# A helical minibinder at the surface of dihydrofolate reductase

The starting design is a 66-residue minibinder that rests mainly on its first helix against its target, dihydrofolate reductase.

Target: VRSLNSIVAVCQNMGIGKDGNLPWPPLRNEYKYFQRMTSTSHVEGKQNAVIMGKKTWFSIPEKNRPLKDRINIVLSRELKEAPKGAHYLSKSLDDALALLDSPELKSKVDMVWIVGGTAVYKAAMEKPINHRLFVTRILHEFESDTFFPEIDYKDFKLLTEYPGVPADIQEEDGIQYKFEVYQKSVLAQ

Starting design: NAAFLLSMFRMILIDELREAMREVRRSGDPAARRRLRELIREAREFFNDEEGRRELEEAIEEFRRQ

Backbone model:
């Protein structure tokens, strides 16, 4: 796997959750952005893959599993087989990355997306792999009990622009937010 | 993450529920009523914590008052 992409929304105090829900009211266009970014392949004939923990998988209604138009890989050491609707199960991020390099998947997958949860984001950011963080910054503070792991800004540089990512401040239902993309570049190993 | 997907899909289900309720009010046809009943059943399974159940029941009560 040559590069990873992570996508997350955080409020100003780095919160991502409160009592199992978002700390802020759900935002329609922010969801549409999630779907578009994770689903869009830039290579004809290929799909993107999404990697998620077990808790994140079961937060999707059964009728909406798997996330459409994407290869869904669930991470769990506890599950014995891929849950109903999932394409693959892996015991760890490393096993999922090895699976993505396998003959079965290497020619089928374009982008690899990390969609949560916290432990998976942290493991991904620690890998010595090129990595783009797609961070939606909710420009308000909200009470939170779950937080995004600390970003090492020595490694992750904010890009001034990225194709298909709006540069202007967004507003929905009185909530301002903006889209940021950070890039970690790792020399060939 | 879990919170993001849960909250976003709950919003989507509420939108679908409201649209189905409006359709029943507009047309009253049996197919619209069947779709509404099925959506309510599905939503009750997904809104299965205390906050979720309260949110869902408020949406249903809003329909009944209109």
């Amino acid at each position: 796997v040559r590069s990873l992409n992570s996508i997350v929304a955080v409020c100003q105090n780095m919160g991502i959750g409160k009592d199992g829900n978002l700390p802020w009211p759900p935002l329609r266009n922010e969801y549409k952005y999630f779907q578009r970014m994770t689903s869009t392949s830039h290579v004809e004939g290929k799909q993107n893959a999404v990697i998620m923990g077990k808790k994140t998988w079961f937060s999707i209604p059964e009728k909406n599993r798997p996330l459409k138009d994407r290869i869904n890989i669930v991470l769990s050491r506890e599950l014995k087989e891929a849950p109903k609707g999932a394409h693959y199960l892996s015991k760890s991020l490393d096993d999922a990355l090895a699976l993505l390099d396998s003959p079965e998947l290497k020619s089928k997958v374009d982008m690899v997306w990390i969609v949560g949860g916290t432990a998976v984001y942290k493991a991904a950011m620690e890998k010595p792999i090129n990595h783009r963080l797609f961070v939606t910054r909710i420009l308000h503070e909200f009470e939170s009990d779950t937080f995004f792991p600390e970003i090492d800004y020595k490694d992750f540089k904010l890009l001034t622009e990225y194709p298909g990512v709006p540069a202007d401040i967004q507003e929905e239902d009185g909530i301002q937010y903006k889209f940021e993309v950070y890039q970690k570049s790792v020399l060939a190993q | 993450n879990a919170a993001f997907l849960l909250s976003m899909f709950r919003m989507i289900l509420i939108d679908e529920l409201r649209e189905a309720m409006r359709e029943v009010r507009r047309s009253g046809d049996p197919a619209a009523r069947r779709r509404l009943r099925e959506l309510i059943r599905e939503a009750r399974e997904f809104f299965n914590d205390e906050e979720g159940r309260r949110e869902l029941e408020e949406a249903i009560e809003e329909f009944r008052r209109q």

On helix 1, binder F4 sits among target L22, E30, Y31 and F34, while binder F9 meets target I60, P61, N64 and L67. Binder D15 and E16 form salt bridges with target R28 and K63, respectively. From helix 2, F46 lies against target S59, I60 and P61.

All structures and outcomes here come from computational prediction, with nothing measured in an assay. Each mutant is made from the running best and compared with it.

## The hydrophobic face of helix 1

With A2T, F4W and M8Y, computed binding goes down. Binder T2 hydrogen-bonds to target T56 but loses the bond to S59. W4 gains a hydrogen bond to target E30, and Y8 gains one to target Y31 while leaving P26. Binder S7 also releases the backbone of target L22. New hydrogen bonds evidently do not guarantee a gain.

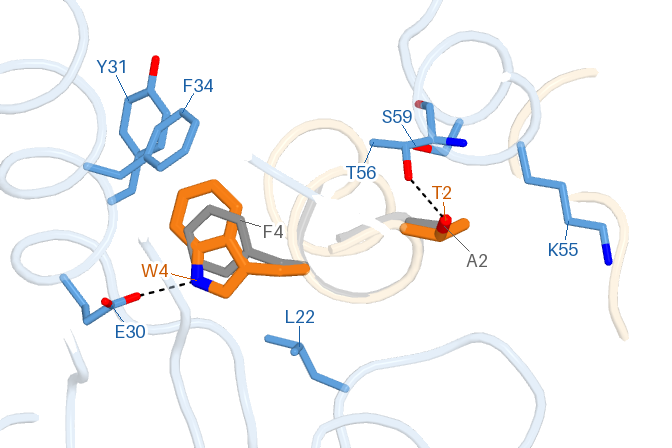
F4W and A2T, with old side chains in gray, new ones in orange and target residues, including E30, Y31 and T56, in blue. Only one of the repeated predictions is pictured each time, with dashes for its possible hydrogen bonds; some don't hold up in repeat predictions, and the text doesn't count them.

The mutant combining F4G, F9T and E51G ranks far worse, and the binder can no longer be placed reliably. Binder E51 has no stable contact to lose, so removing both aromatic rings from their hydrophobic patches is the likelier cause.

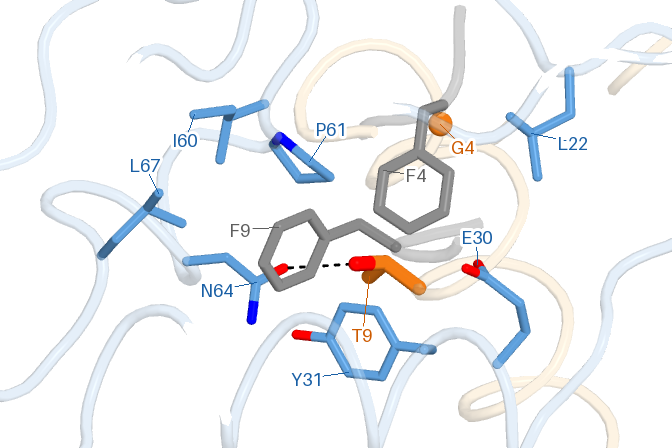
F9T and F4G, with target L22, Y31, I60 and L67.

F9S alone brings a large predicted loss and leaves the binding position uncertain. Serine is probably too small and polar to replace a ring lying against target I60, P61, N64 and L67.

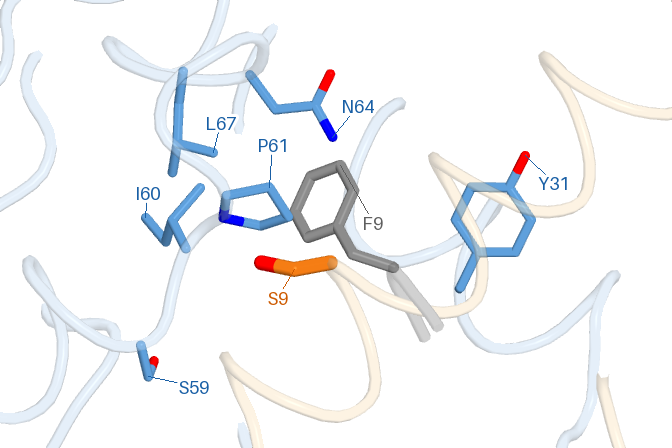
F9S beside target I60, P61, N64 and L67.

With F9Q, predicted binding is sharply reduced, again without a dependable placement. Glutamine reaches farther than serine, so the two results suggest that this patch needs hydrophobic bulk as well as length.

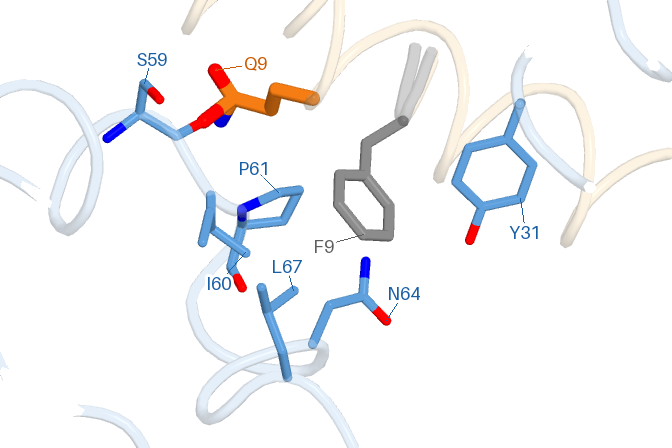
F9Q beside target I60, P61, N64 and L67.

## Around the target's N21 loop and Y31

E51R ranks better and becomes the running best. Where glutamate on helix 3 makes no lasting contact, arginine lies against target N21 and hydrogen-bonds to the backbone of L22 and W24. Its long, hydrogen-donating side chain plausibly suits the loop's carbonyls. Helix 1 adjusts too: binder S7 switches its hydrogen bond from target L22 to Y31, binder M8 trades target P26 for F34 and Q35, and binder I12 leaves target Y31.

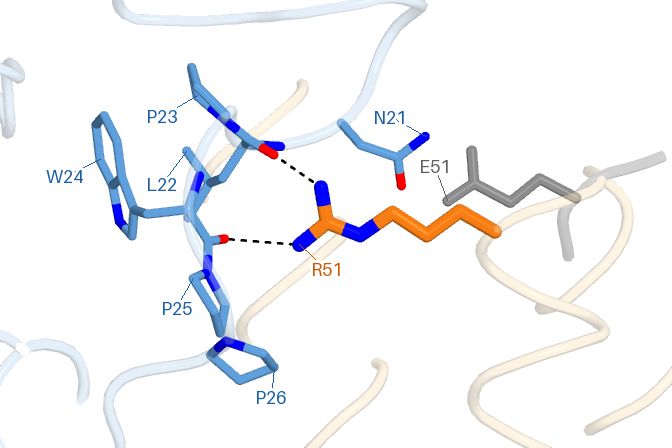
E51R with target N21, L22 and W24.

Under M8Y, R10N and D15L, the modelled interface deteriorates greatly. In the running best, M8 touches target Y31, F34 and Q35, R10 hydrogen-bonds to target N21, and D15 pairs with target R28. Leucine cannot keep that salt bridge, but the mutant's structure is too uncertain to show which change matters most.

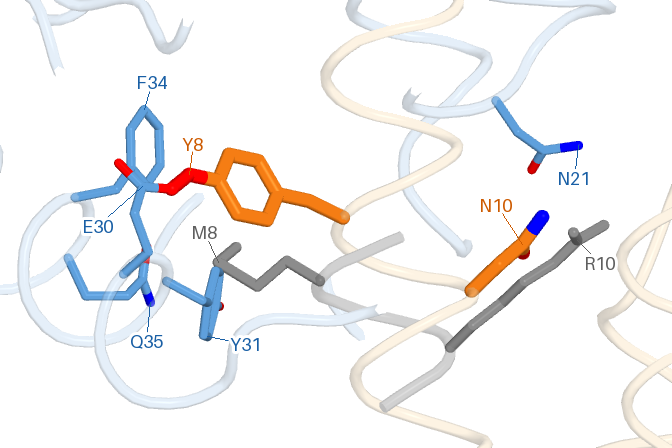
M8Y and R10N with target N21, Y31, F34 and Q35.

F4M, S7M and M8N together send computed binding far down, with no trustworthy placement. They remove the ring from the pocket lined by target A9, L22 and F34, take away the hydroxyl bonded to target Y31, and make binder position 8 polar. Any of these could contribute.

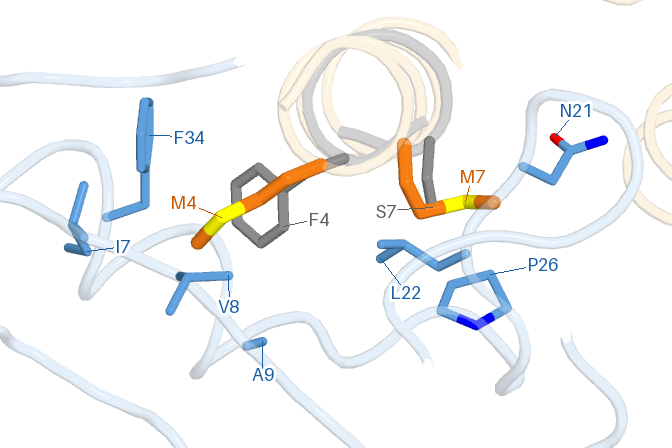
F4M and S7M with target A9, L22 and F34.

S7N ranks worse. Asparagine still touches target L22, but hydrogen-bonds to target N21 instead of Y31. The shorter serine may simply fit this space better.

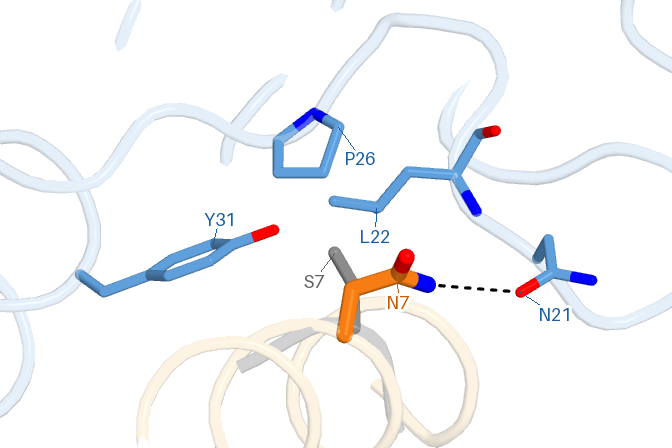
S7N among target N21, L22 and Y31.

## The binder's N-terminal tip

N1S leaves predicted binding essentially unchanged, and N1 stays. Serine loses the hydrogen bond to the backbone of target I16 but keeps the backbone-to-backbone bond with target V115. The asparagine side chain therefore seems to add little.

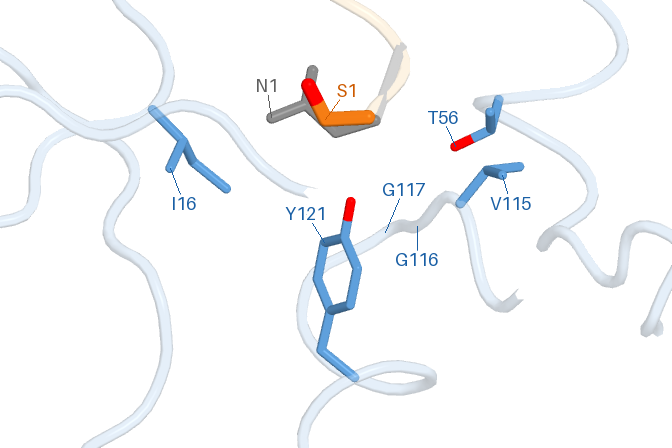
N1S near target I16 and V115.

A2L gives a predicted loss. Alanine nestles against target K55 while its backbone hydrogen-bonds to target T56 and S59, whereas leucine only grazes these residues. The extra bulk probably prevents a close approach.

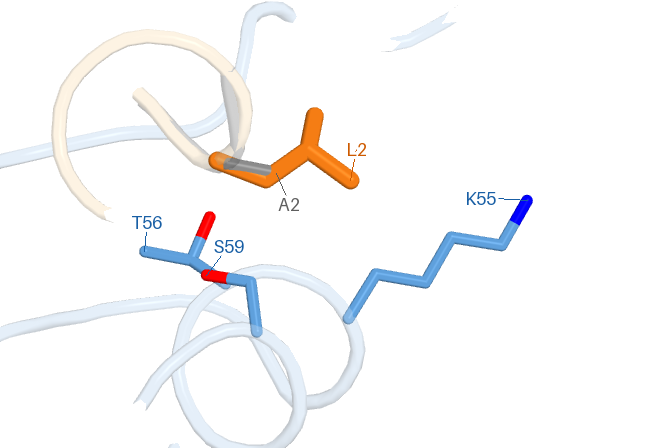
A2L beside target K55, T56 and S59.

## The target's E30 pocket and S59 rim

With F4Y, E42Q and F46Y, the modelled interface improves, and all three substitutions join E51R in the running best. Y4 keeps the ring's packing and adds hydrogen bonds to the side chain and backbone of target E30. Y46 holds on to target P61, adds contact with S59 and bonds to its backbone. Tyrosine plausibly suits both sites by offering a hydroxyl without giving up the ring.

Meanwhile, Q42 loses the salt bridge to target K63, binder N1 releases target I16, and binder M11 leaves target P26. Binder R18 no longer sits near the like charge of target R28. No single substitution can take the credit.

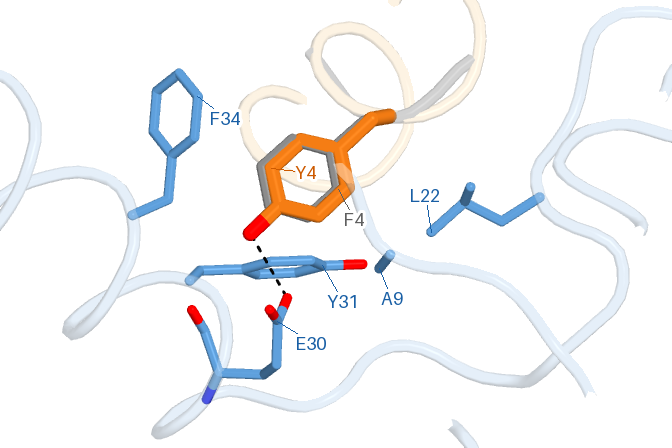
F4Y among target A9, L22, E30, Y31 and F34.

Y4F, M11I and Y46F reduce predicted binding. The tyrosines' hydrogen bonds to target E30 and S59 vanish, I11 adds contact with target P26, and binder R18 again approaches target R28. Since Q42 remains, this supports a role for one or both tyrosines, although M11I clouds the comparison.

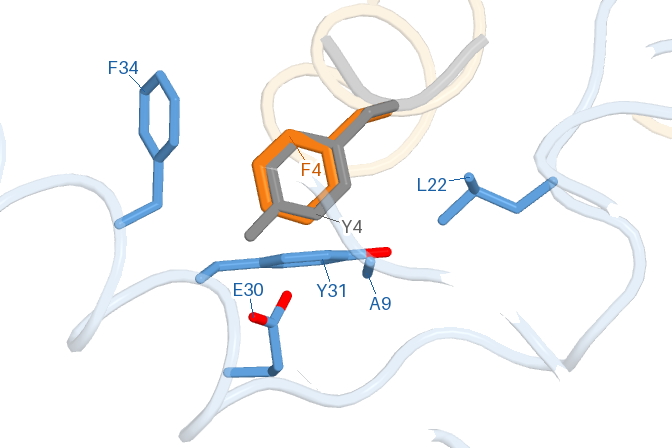
Y4F among target A9, L22, E30, Y31 and F34.

L5M ranks about the same and is not carried forward. Methionine preserves leucine's contacts with target F34, T56 and I60 and also reaches V115, so either hydrophobic side chain appears adequate.

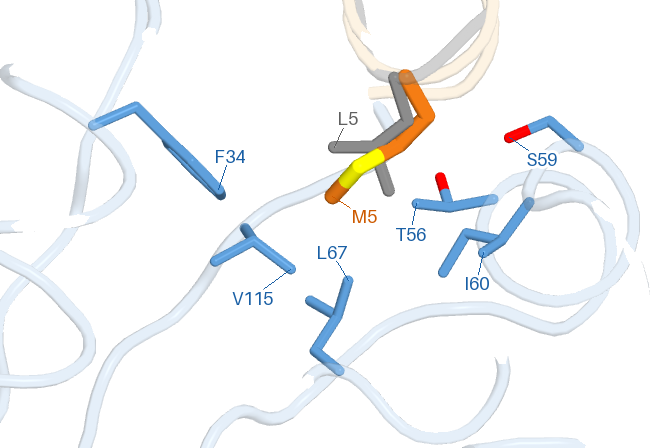
L5M with target F34, T56, I60 and V115.

## Helix 3 and the flanks of helix 1

Computed binding holds roughly steady with E50P, and the running best keeps E50. Neither residue engages the target consistently, which fits the neutral outcome.

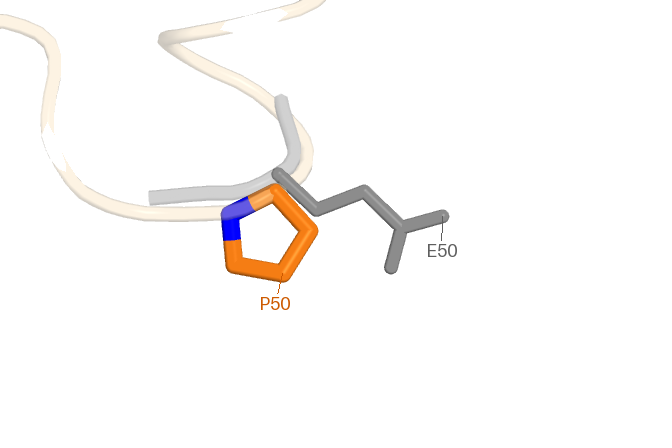
E50P, with no target residue near enough to draw.

A3M, L6S and M11Y produce a large predicted loss, and the binder's position becomes unclear. Binder A3 ordinarily fits against target N21 and L22, M11 rests on target R28 and Y31, and L6 only skims the surface. Crowding by the larger replacements is possible but unconfirmed.

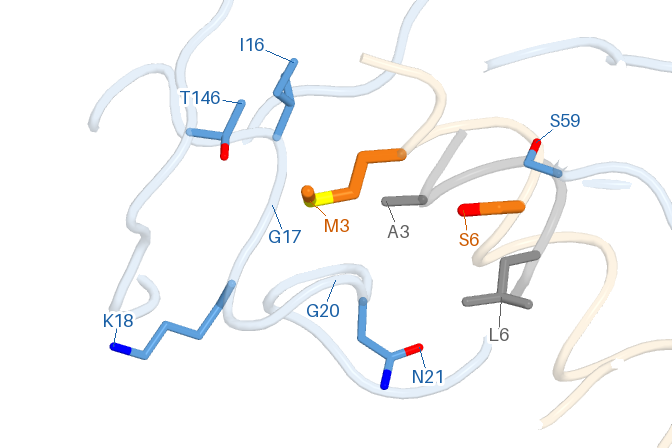
A3M and L6S near target G20, N21 and S59.

The mutant with A2N, L6H and M8I ranks worse. N2 loses contact with target K55 and the hydrogen bond to T56, while H6 remains peripheral. I8 gives up target F34 and Q35 for P26. Binder Y4 also loses target A9 and its bond to the E30 backbone, suggesting that the helix sits differently.

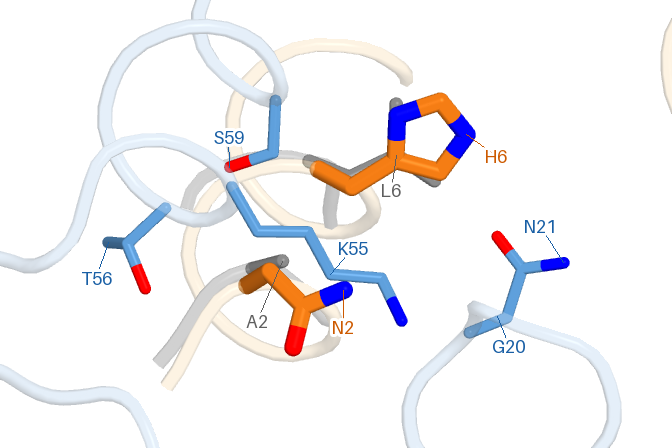
A2N and L6H with target N21, K55, T56 and S59.

With S7V, M8F and M11Q, computed binding goes down steeply. Valine cannot form serine's hydrogen bond to target Y31. F8 touches target Y31 but loses F34 and Q35, and Q11 exchanges target Y31 for P26. A poorer fit along this target helix may explain the combined loss.

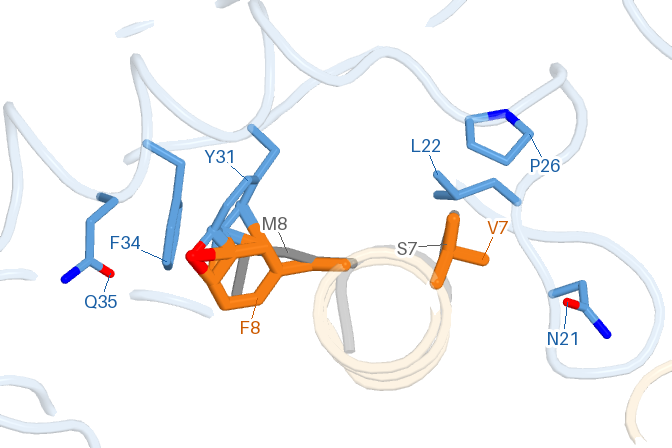
S7V and M8F with target L22, P26, Y31, F34 and Q35.

L6A makes the modelled interface deteriorate. Its direct contacts hardly explain why, since both side chains merely brush the target. Elsewhere, binder A3 leaves target L22, binder L5 leaves target T56, and binder S7 moves its hydrogen bond from target Y31 to the L22 backbone. Leucine may help position the helix.

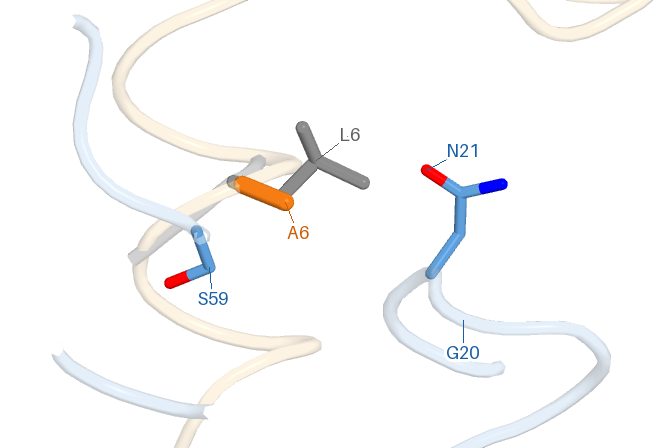
L6A near target G20, N21 and S59.

## What the target wants from a binder

The overall best carries F4Y, E42Q, F46Y and E51R. It ranks far better than the start, and its interface is predicted with confidence.

Final design: NAAYLLSMFRMILIDELREAMREVRRSGDPAARRRLRELIRQAREYFNDERGRRELEEAIEEFRRQ

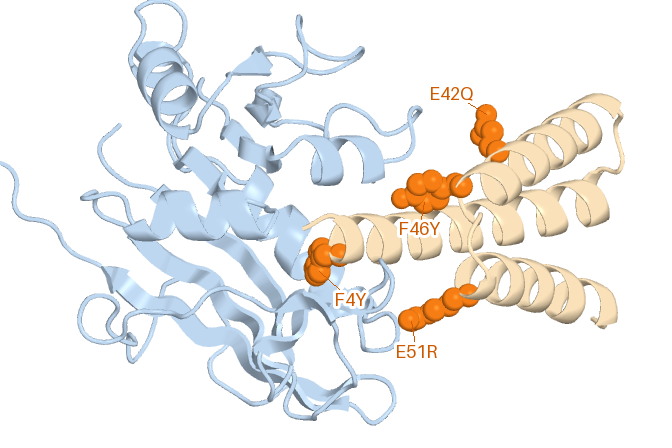
The final complex, with the target in pale blue, the binder in pale orange and side chains that differ from the start as orange spheres.

The predictions favor a hydrophobic face on helix 1. The clearest case is binder F9 against target I60, P61 and L67. Binder position 5 accepts leucine or methionine, and M8 spans target Y31, F34 and Q35, though its replacements occur only alongside other substitutions. Small side chains are favored at binder A2 and S7.

Around this face, the predictions favor well-placed hydrogen-bond donors: binder R51 at the backbone of target L22 and, on evidence from combined substitutions, binder Y4 at target E30 and Y46 at target S59. The salt bridges from binder D15 and E16 persist, but their separate value is untested.

The predictions argue against polar replacements for binder F9, extra bulk at positions 2 and 7, and trimming L6, even though it scarcely meets the target.